Designing an antibody against an AlpA family phage regulatory protein

The target is an AlpA family phage regulatory protein from Gammaproteobacteria: MSDTAKRAIPETGFLRLTDVLQFIPISRSTWWLWVANGKAPAPIKLGPKTTAWKAEEISAFIEELSNRGKL

The starting antibody Fv, its heavy (H:) and light (L:) chains each numbered sequentially, is: VH: EVQLVQSGAEVKKPGESLKISCKGSGYTFDDNLFGWVRQMPGKGLEWMGVISFYRGYARYSPSFQGQVTISADKSISTAYLQWSSLKASDTAMYYCARQRVIKGPDPPIIMLDVWGKGTTVTVSS VL: QSVLTQPPSASGTPGQRVTISCSGSSSNIDDYYIYWYQQLPGTAPKLFIYRDDERPSGVPDRFSGSKSGTSASLAISGLRSEDEADYYCAAGDPGFNPWVFGTGTKVTVL

Co-folded model of the target and the binder:
């Protein structure tokens, strides 16, 4: 199976979209629809054309998704 | 069609509490944020904040953080704006608006496409 | 805390073209979609332009939007008395919640 080192979500800092989708394996367009509809954490701009998410908010969201799946 | 029905005009004294409402109808339950916009007499539009029925989290503009509470009751499709202690400077028109999503681009297009008629709040001694 | 600055007023006679500017203070307005709202006296705002230059169904084609660099514009061609209103641009602010409204422009038909 995979022998690649798995990267854990940092406790703090920022994730770009490609990083988020490595931890939440859905399509880019689905992620953006979730964000736009308030179902997923809102992004922030780090600068022009640079969109990111706070790592702690992504971690909390993954816990939310994990709990929904157990319902 | 989607409609936002806001509660009636309010006349209050400084120091009183107030909760005004915005009830949505004619829309699907999913995929909407509801925002509040203040317009002081003779002034422009000021975005106050937004709430998602899904997460239940309100997000506020910095100017309004700690000044008001935005909440929702999903079971009756209603968003609320509250003050614990009104000031005369809270005299204004308060609009609610629905944030609609148009898919396609990344990120999707968002817009405030449906507006309530507003609730006039007058705070005077 | 981006600010979208508009001239406080603009005027024209019927049939003329009126243009309203919207500019960011130190901003990357080019990186965001710009929206325009019309507010007739005593009424709620109505969406007139989205995605810089798109019109919702029912908005006359004499209203047009454009964006270049750090500035956006709303143009009203063939000005009519019913166009007398306040006009606001809007954009998302990258440092917090998604909406910042411009300072507003009162259009007067002379």
């Amino acid at each position: 199976m995979s022998d690649t080192a798995k990267r854990a979500i940092p406790e703090t800092g920022f994730l770009r979209l490609t990083d988020v989708l490595q931890f939440i394996p859905i399509s880019r367009s689905t992620w953006w629809l979730w964000v736009a509809n308030g179902k997923a954490p809102a992004p922030i701009k780090l600068g022009p054309k640079t969109t990111a998410w706070k790592a702690e908010e992504i971690s909390a969201f993954i816990e939310e998704l994990s709990n929904r799946g157990k319902l | 069609e989607v409609q936002l029905v806001q509660s009636g005009a309010e006349v209050k004294k400084p120091g009183e509490s107030l909760k005004i409402s915005c009830k949505g109808s004619g829309y699907t339950f999913d995929d909407n944020l509801f925002g509040w916009v203040r317009q002081m007499p003779g002034k422009g539009l000021e975005w106050m904040g937004v709430i998602s029925f899904y997460r239940g989290y309100a997000r506020y503009s910095p100017s309004f953080q700690g000044q008001v509470t935005i909440s929702a009751d999903k079971s009756i499709s209603t968003a609320y704006l509250q003050w614990s202690s009104l000031k005369a400077s809270d005299t204004a028109m308060y609009y609610c608006a629905r944030q609609r999503v148009i898919k396609g681009p990344d990120p999707p297009i968002i817009m405030l496409d449906v507006w309530g008629k507003g609730t006039t709040v007058t705070v005077s001694s | 805390q981006s600010v979208l600055t508009q001239p406080p007023s603009a005027s024209g006679t019927p049939g003329q073209r009126v243009t309203i500017s919207c500019s960011g203070s130190s901003s990357n307005i080019d990186d965001y979609y710009i929206y325009w709202y019309q507010q007739l006296p005593g009424t709620a705002p109505k969406l007139f332009i989205y995605r810089d230059d798109e019109r919702p169904s029912g908005v006359p084609d004499r209203f047009s939007g454009s964006k270049s660099g750090t500035s956006a514009s709303l143009a009203i061609s063939g000005l009519r008395s019913e166009d007398e209103a306040d006009y606001y641009c809007a954009a998302g602010d990258p440092g917090f919640n998604p909406w910042v409204f411009g300072t507003g422009t009162k259009v007067t038909v002379l």

Every structure and every effect on binding here is a computed prediction, not a measurement.

Problem. The first round changes H:Ser52 in CDR-H2 and L:Asn28 in CDR-L1. The starting design has no reliable pose, so neither has known contacts. Should H:S52D/L:N28G be considered a predicted gain-of-binding variant?

Solution. No, the predicted effect is about neutral. The pose stays uncertain, leaving no contacts to interpret. The starting design remains the template, the best design so far, on which each round builds.

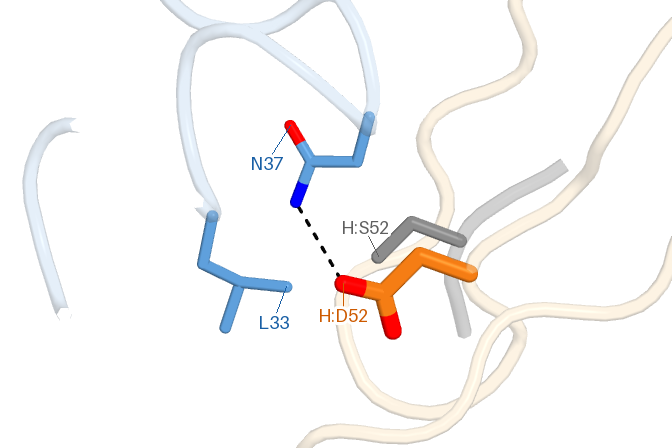
H:S52D near target Leu33 and Asn37, with the old binder overlaid on the new pose, the old side chain gray, the new one orange and target residues blue. In every panel, a dashed line is a polar contact in that particular model; the text follows the consensus of the predictions, so the two can differ.

Problem. H:Pro107 in CDR-H3 and L:Gly95 in CDR-L3 likewise have no established contacts. Does H:P107Y/L:G95Q make this a better binder in the prediction?

Solution. Yes, it does. A credible pose appears, with H:Tyr107 and L:Gln95 both lying against Trp32 on a target helix. Larger side chains plausibly help cover its broad indole ring, though this round cannot divide the credit. Both changes enter the template.

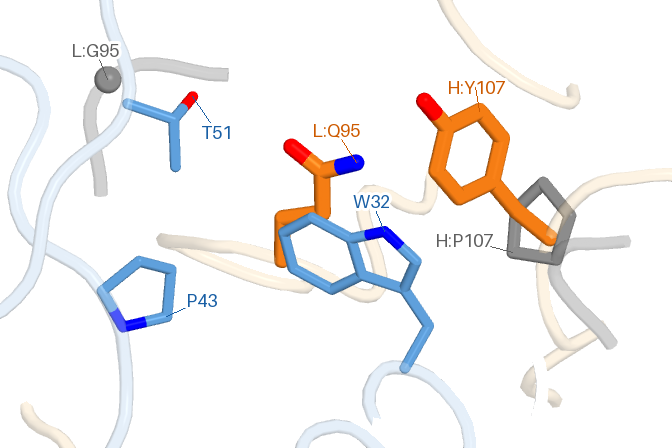
L:G95Q and H:P107Y with target Trp32, Pro43 and Thr51, the old binder overlaid on the new pose.

Problem. H:Arg55 in CDR-H2 lies along the target loop from Gly38 to Pro41 and forms a salt bridge with target Glu64. L:Pro94 in CDR-L3 only grazes target Val35 and Ala36. Is the predicted effect of H:R55L/L:P94I on affinity enhancing, neutral or detrimental?

Solution. Detrimental. The pose becomes unreliable. Leucine cannot form the salt bridge, and replacing proline may loosen CDR-L3, so either change could be responsible. The template stands.

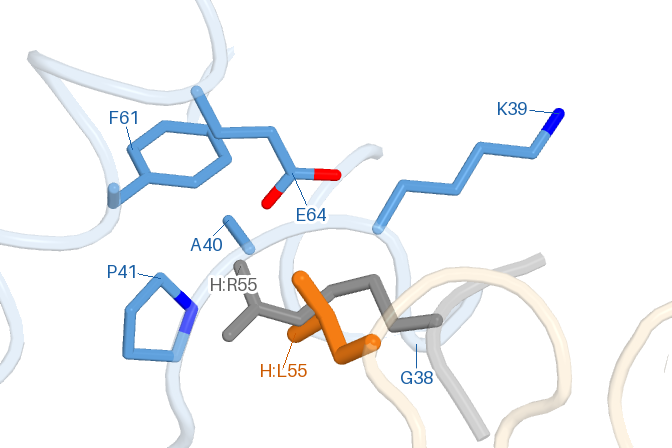
H:R55L with target Gly38 to Pro41, Phe61 and Glu64.

Problem. H:Leu33 in CDR-H1 rests against Asn37, at the end of a target helix. Weaker or stronger in the prediction: the binder with H:L33F?

Solution. Weaker. No dependable pose remains. A rigid phenyl ring is probably too bulky for the space beside target Asn37, and the template keeps leucine.

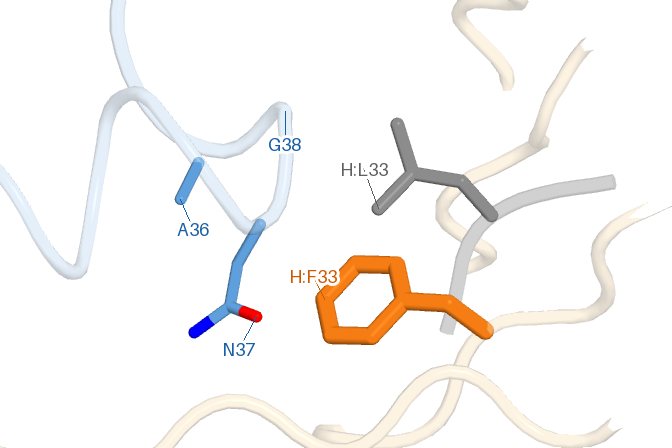
H:L33F with target Ala36, Asn37 and Gly38.

Problem. H:Tyr107 lies against target Trp32. Should H:Y107R be considered a predicted gain-of-binding variant?

Solution. No, predicted binding is about the same. H:Arg107 makes no lasting contact with the target, so the tyrosine's contact appears dispensable here. This hints that L:Gln95 mattered more in their shared round, without proving it. Tyrosine stays in the template.

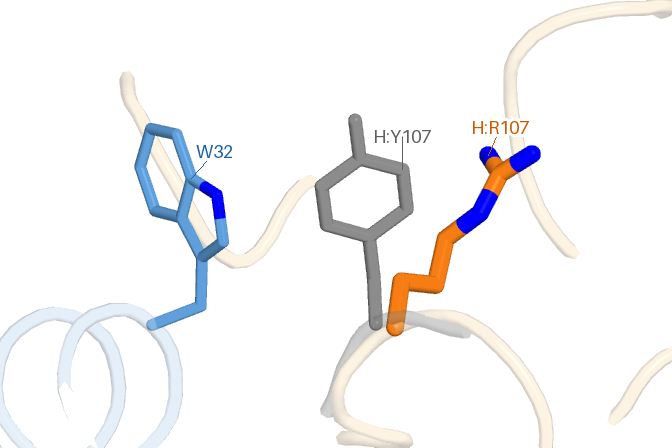
H:Y107R with target Trp32.

Problem. H:Tyr57 in CDR-H2 has no consistent contact with the target. Is H:Y57G expected to make this a better binder?

Solution. No, it is predicted to be much the same. Glycine makes no lasting contact either, and nearby H:Tyr54 loses its packing against target Arg68. Neither that contact nor the ring at H:57 seems essential in this template, which stays as it is.

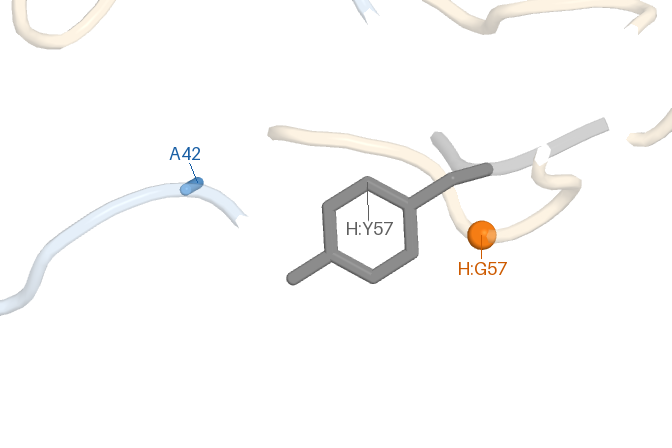
H:Y57G with target Ala42.

Problem. H:Arg55 lines the target's Gly38 to Pro41 loop and pairs with its Glu64. L:Phe96 in CDR-L3 sits against target Pro43 and the strand residues Ile44, Lys45 and Thr51. Classify the predicted effect of H:R55W/L:F96H: enhancing, neutral or detrimental?

Solution. Detrimental. The complex no longer has a trustworthy pose. Tryptophan gives up the positive charge, while histidine offers a smaller, more polar ring to a largely nonpolar patch. Either could explain the result, and neither is kept.

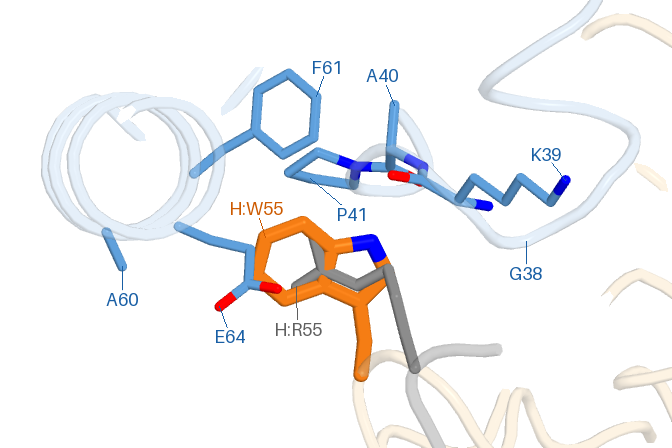
H:R55W with target Gly38 to Pro41, Ala60, Phe61 and Glu64.

Problem. Return to H:Leu33 and its contact with target Asn37. Is the binder with H:L33Y predicted to be weaker or stronger?

Solution. Weaker. Again the pose is uncertain. Tyrosine's hydroxyl could in principle hydrogen bond to asparagine, yet it fares like phenylalanine, suggesting that the ring itself is the obstacle. The template is unchanged.

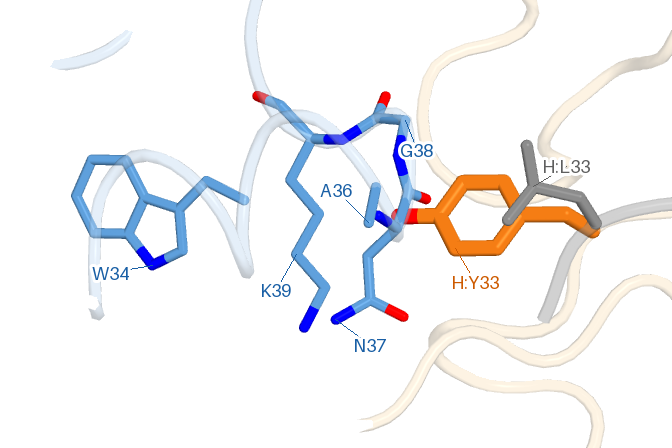
H:L33Y overlaid on the earlier pose, with target Trp34 and Ala36 to Lys39.

Problem. H:Tyr54 in CDR-H2 leans on target Lys39 and Arg68 and hydrogen bonds to the latter. L:Phe96 covers target Pro43 to Lys45 and Thr51. Should H:Y54Q/L:F96L count as a predicted gain-of-binding variant?

Solution. No, it is predicted to lose binding. No reliable pose survives. Glutamine can still hydrogen bond and leucine is still hydrophobic, so the flat surface of one or both rings may be what matters. The template retains both.

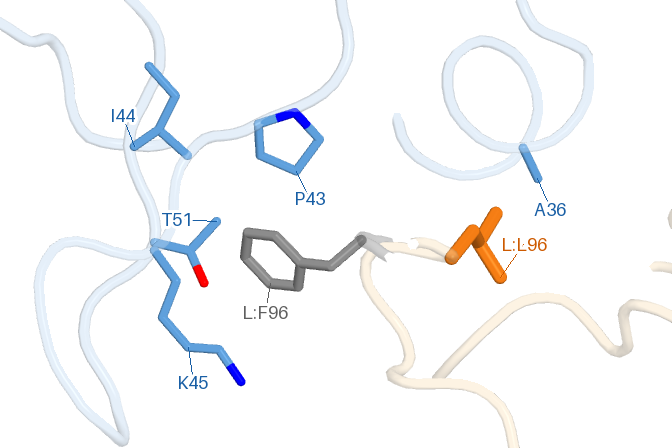
L:F96L overlaid on the earlier pose, with target Ala36, Pro43 to Lys45 and Thr51.

Problem. L:Pro98 in CDR-L3 makes no persistent contact with the target. Does L:P98E make this a better binder in the prediction?

Solution. Yes, a far better one. L:Glu98 itself only brushes target Lys45, but L:Asn97 now hydrogen bonds to the backbone of target Val35 and Ala36, and H:Tyr57 settles against target Ala42. Removing proline may let CDR-L3 adopt a better shape, and a negative charge near the lysine may help. The change joins the template.

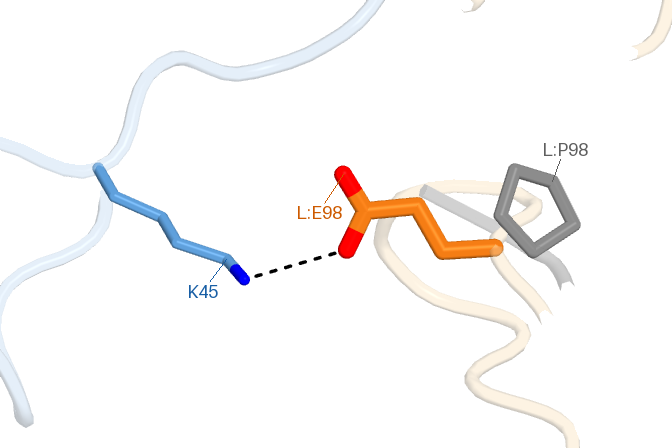
L:P98E with target Lys45.

Problem. L:Pro94 lightly touches target Val35 and Ala36, while L:Phe96 covers target Pro43 to Lys45 and Thr51. Is L:P94K/L:F96Q predicted to be enhancing, neutral or detrimental for affinity?

Solution. Strongly detrimental. The pose is no longer dependable. One loop loses both a shape-constraining proline and an aromatic contact, and gains a positive charge that may sit poorly near target Lys45. These possible causes cannot be separated, and the template stands.

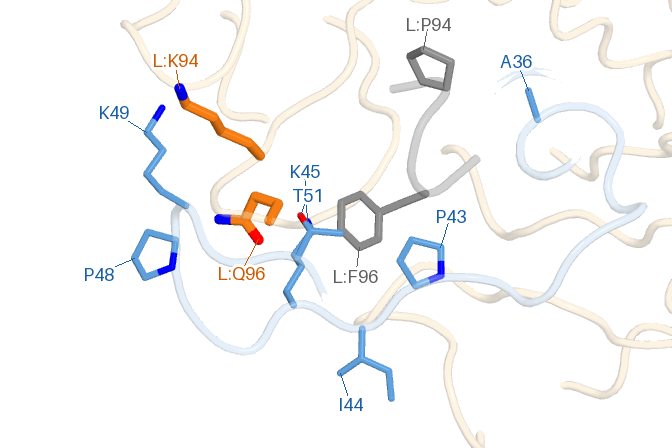
L:F96Q and L:P94K overlaid on the earlier pose, with target Ala36, Pro43 to Lys45 and Thr51.

Problem. H:Arg55 runs along target Gly38 to Pro41 and pairs with target Glu64, and L:Gln95 touches target Trp32. Weaker or stronger in the prediction: the binder with H:R55K/L:Q95W?

Solution. Much weaker. H:Lys55 holds no steady contact despite its charge. L:Trp95 still meets target Trp32, but H:Tyr107 no longer does. Arginine's reach and flat guanidinium group may be needed, or the added indole may crowd the site. Neither change is carried forward.

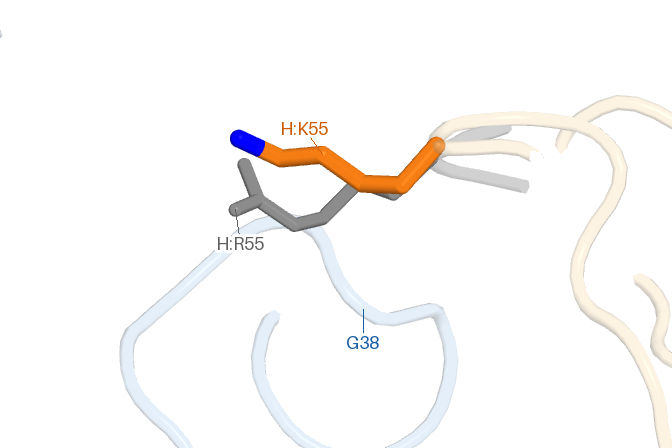
H:R55K with target Gly38, the old binder overlaid on the new pose.

Problem. H:Tyr57 now rests on target Ala42, and L:Phe96 on target Pro43 to Lys45 and Thr51. Should H:Y57S/L:F96I be considered a predicted gain-of-binding variant?

Solution. No, predicted binding falls. H:Ser57 has no lasting contact, and L:Ile96 keeps only target Pro43 and Lys45. A new salt bridge from L:Asp93 to target Lys45 does not compensate. Since removing the ring at H:57 was tolerated earlier, suspicion falls on L:F96I, although that earlier template lacked the Ala42 contact. Both aromatics stay.

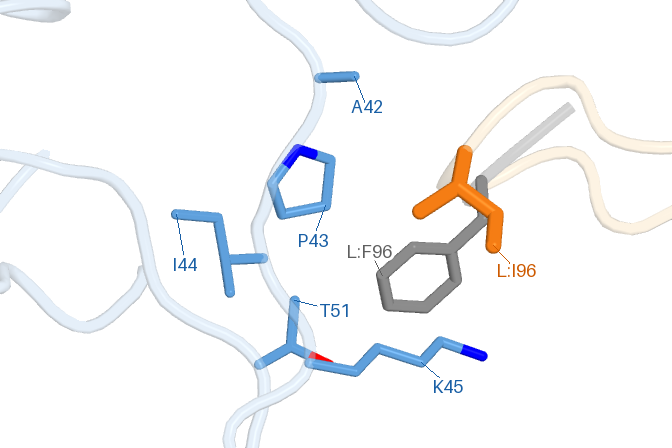
L:F96I with target Ala42 to Lys45 and Thr51.

Problem. H:Ser52 sits against target Gly38 and hydrogen bonds to its backbone. Is H:S52T expected to make this a better binder?

Solution. No, the prediction is essentially unchanged. H:Thr52 only skims target Gly38, without the hydrogen bond, and H:Arg55 loses its packing on target Gly38 to Ala40. The contacts do not explain why these losses cost so little. The template keeps serine.

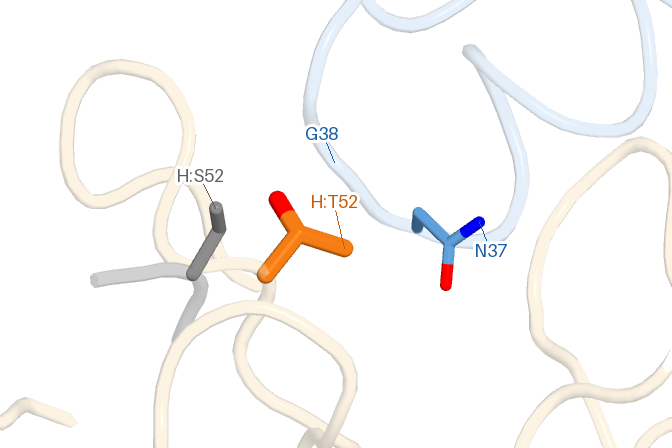
H:S52T with target Asn37 and Gly38.

Problem. H:Leu33 rests on target Asn37, and H:Ser52 touches and hydrogen bonds to target Gly38. Classify the predicted effect of H:L33P/H:S52T: enhancing, neutral or detrimental?

Solution. Enhancing. H:Pro33 keeps the Asn37 contact, and H:Thr52 sits against Gly38. H:Arg55 again leaves target Gly38 to Ala40, but now H:Tyr54 packs against target Ala40 and Pro41 and forms a backbone-to-backbone hydrogen bond with Gly38. Since H:S52T alone was neutral, proline makes the difference, by itself or together with threonine. Its compact ring may let the target loop approach where aromatic rings would obstruct it. Both changes are kept.

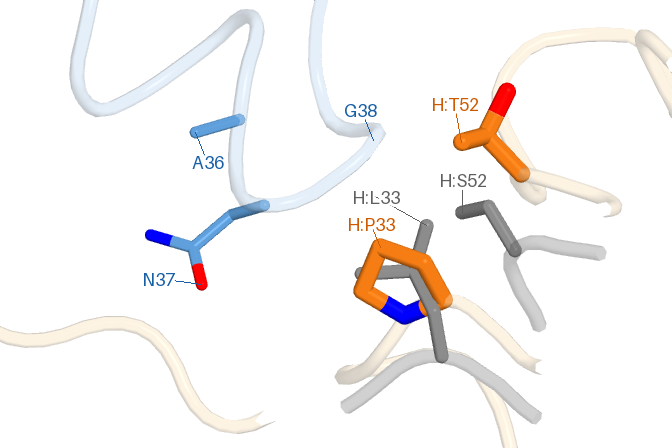
H:L33P and H:S52T with target Ala36, Asn37 and Gly38.

The best design overall carries H:L33P/H:S52T/H:P107Y/L:G95Q/L:P98E. It has a confidently modelled interface and is predicted to bind far better than the starting design.

Its sequence is: VH: EVQLVQSGAEVKKPGESLKISCKGSGYTFDDNPFGWVRQMPGKGLEWMGVITFYRGYARYSPSFQGQVTISADKSISTAYLQWSSLKASDTAMYYCARQRVIKGPDYPIIMLDVWGKGTTVTVSS VL: QSVLTQPPSASGTPGQRVTISCSGSSSNIDDYYIYWYQQLPGTAPKLFIYRDDERPSGVPDRFSGSKSGTSASLAISGLRSEDEADYYCAAGDPQFNEWVFGTGTKVTVL

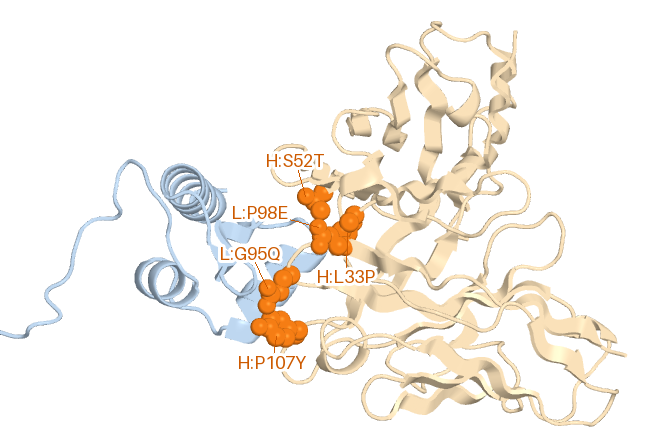
The whole final complex, with the target pale blue, the binder pale orange and side chains that differ from the start as orange spheres.

What does this target want from a binder? Along its helix, the predictions favor covering Trp32 with L:Gln95, which also hydrogen bonds to target Thr51, and with H:Pro108 and the more replaceable H:Tyr107. H:Val101 and L:Asn97 flank target Ala36. On the neighboring patch, Pro43 to Lys45, they favor the broad nonpolar ring of L:Phe96, with glutamate rather than proline at L:98.

At target Asn37 and Gly38, they favor compact residues, H:Pro33 together with H:Thr52. The aromatic H:Tyr54 spans target Lys39 to Pro41 and Phe61 and hydrogen bonds to Glu64, while H:Tyr57 covers Ala42. Opposite charges complete the interface, H:Arg55 pairing with target Glu64 and H:Asp31 with target Lys39.

The predictions argue most directly against aromatic bulk at H:33. They also discourage replacing H:Arg55 or L:Phe96 and, on thinner evidence, H:Tyr54, L:Pro94 or L:Gln95, though these replacements were only tested in pairs. Further positive charge near target Lys45 looks unpromising, since H:Arg59 already places a like charge there.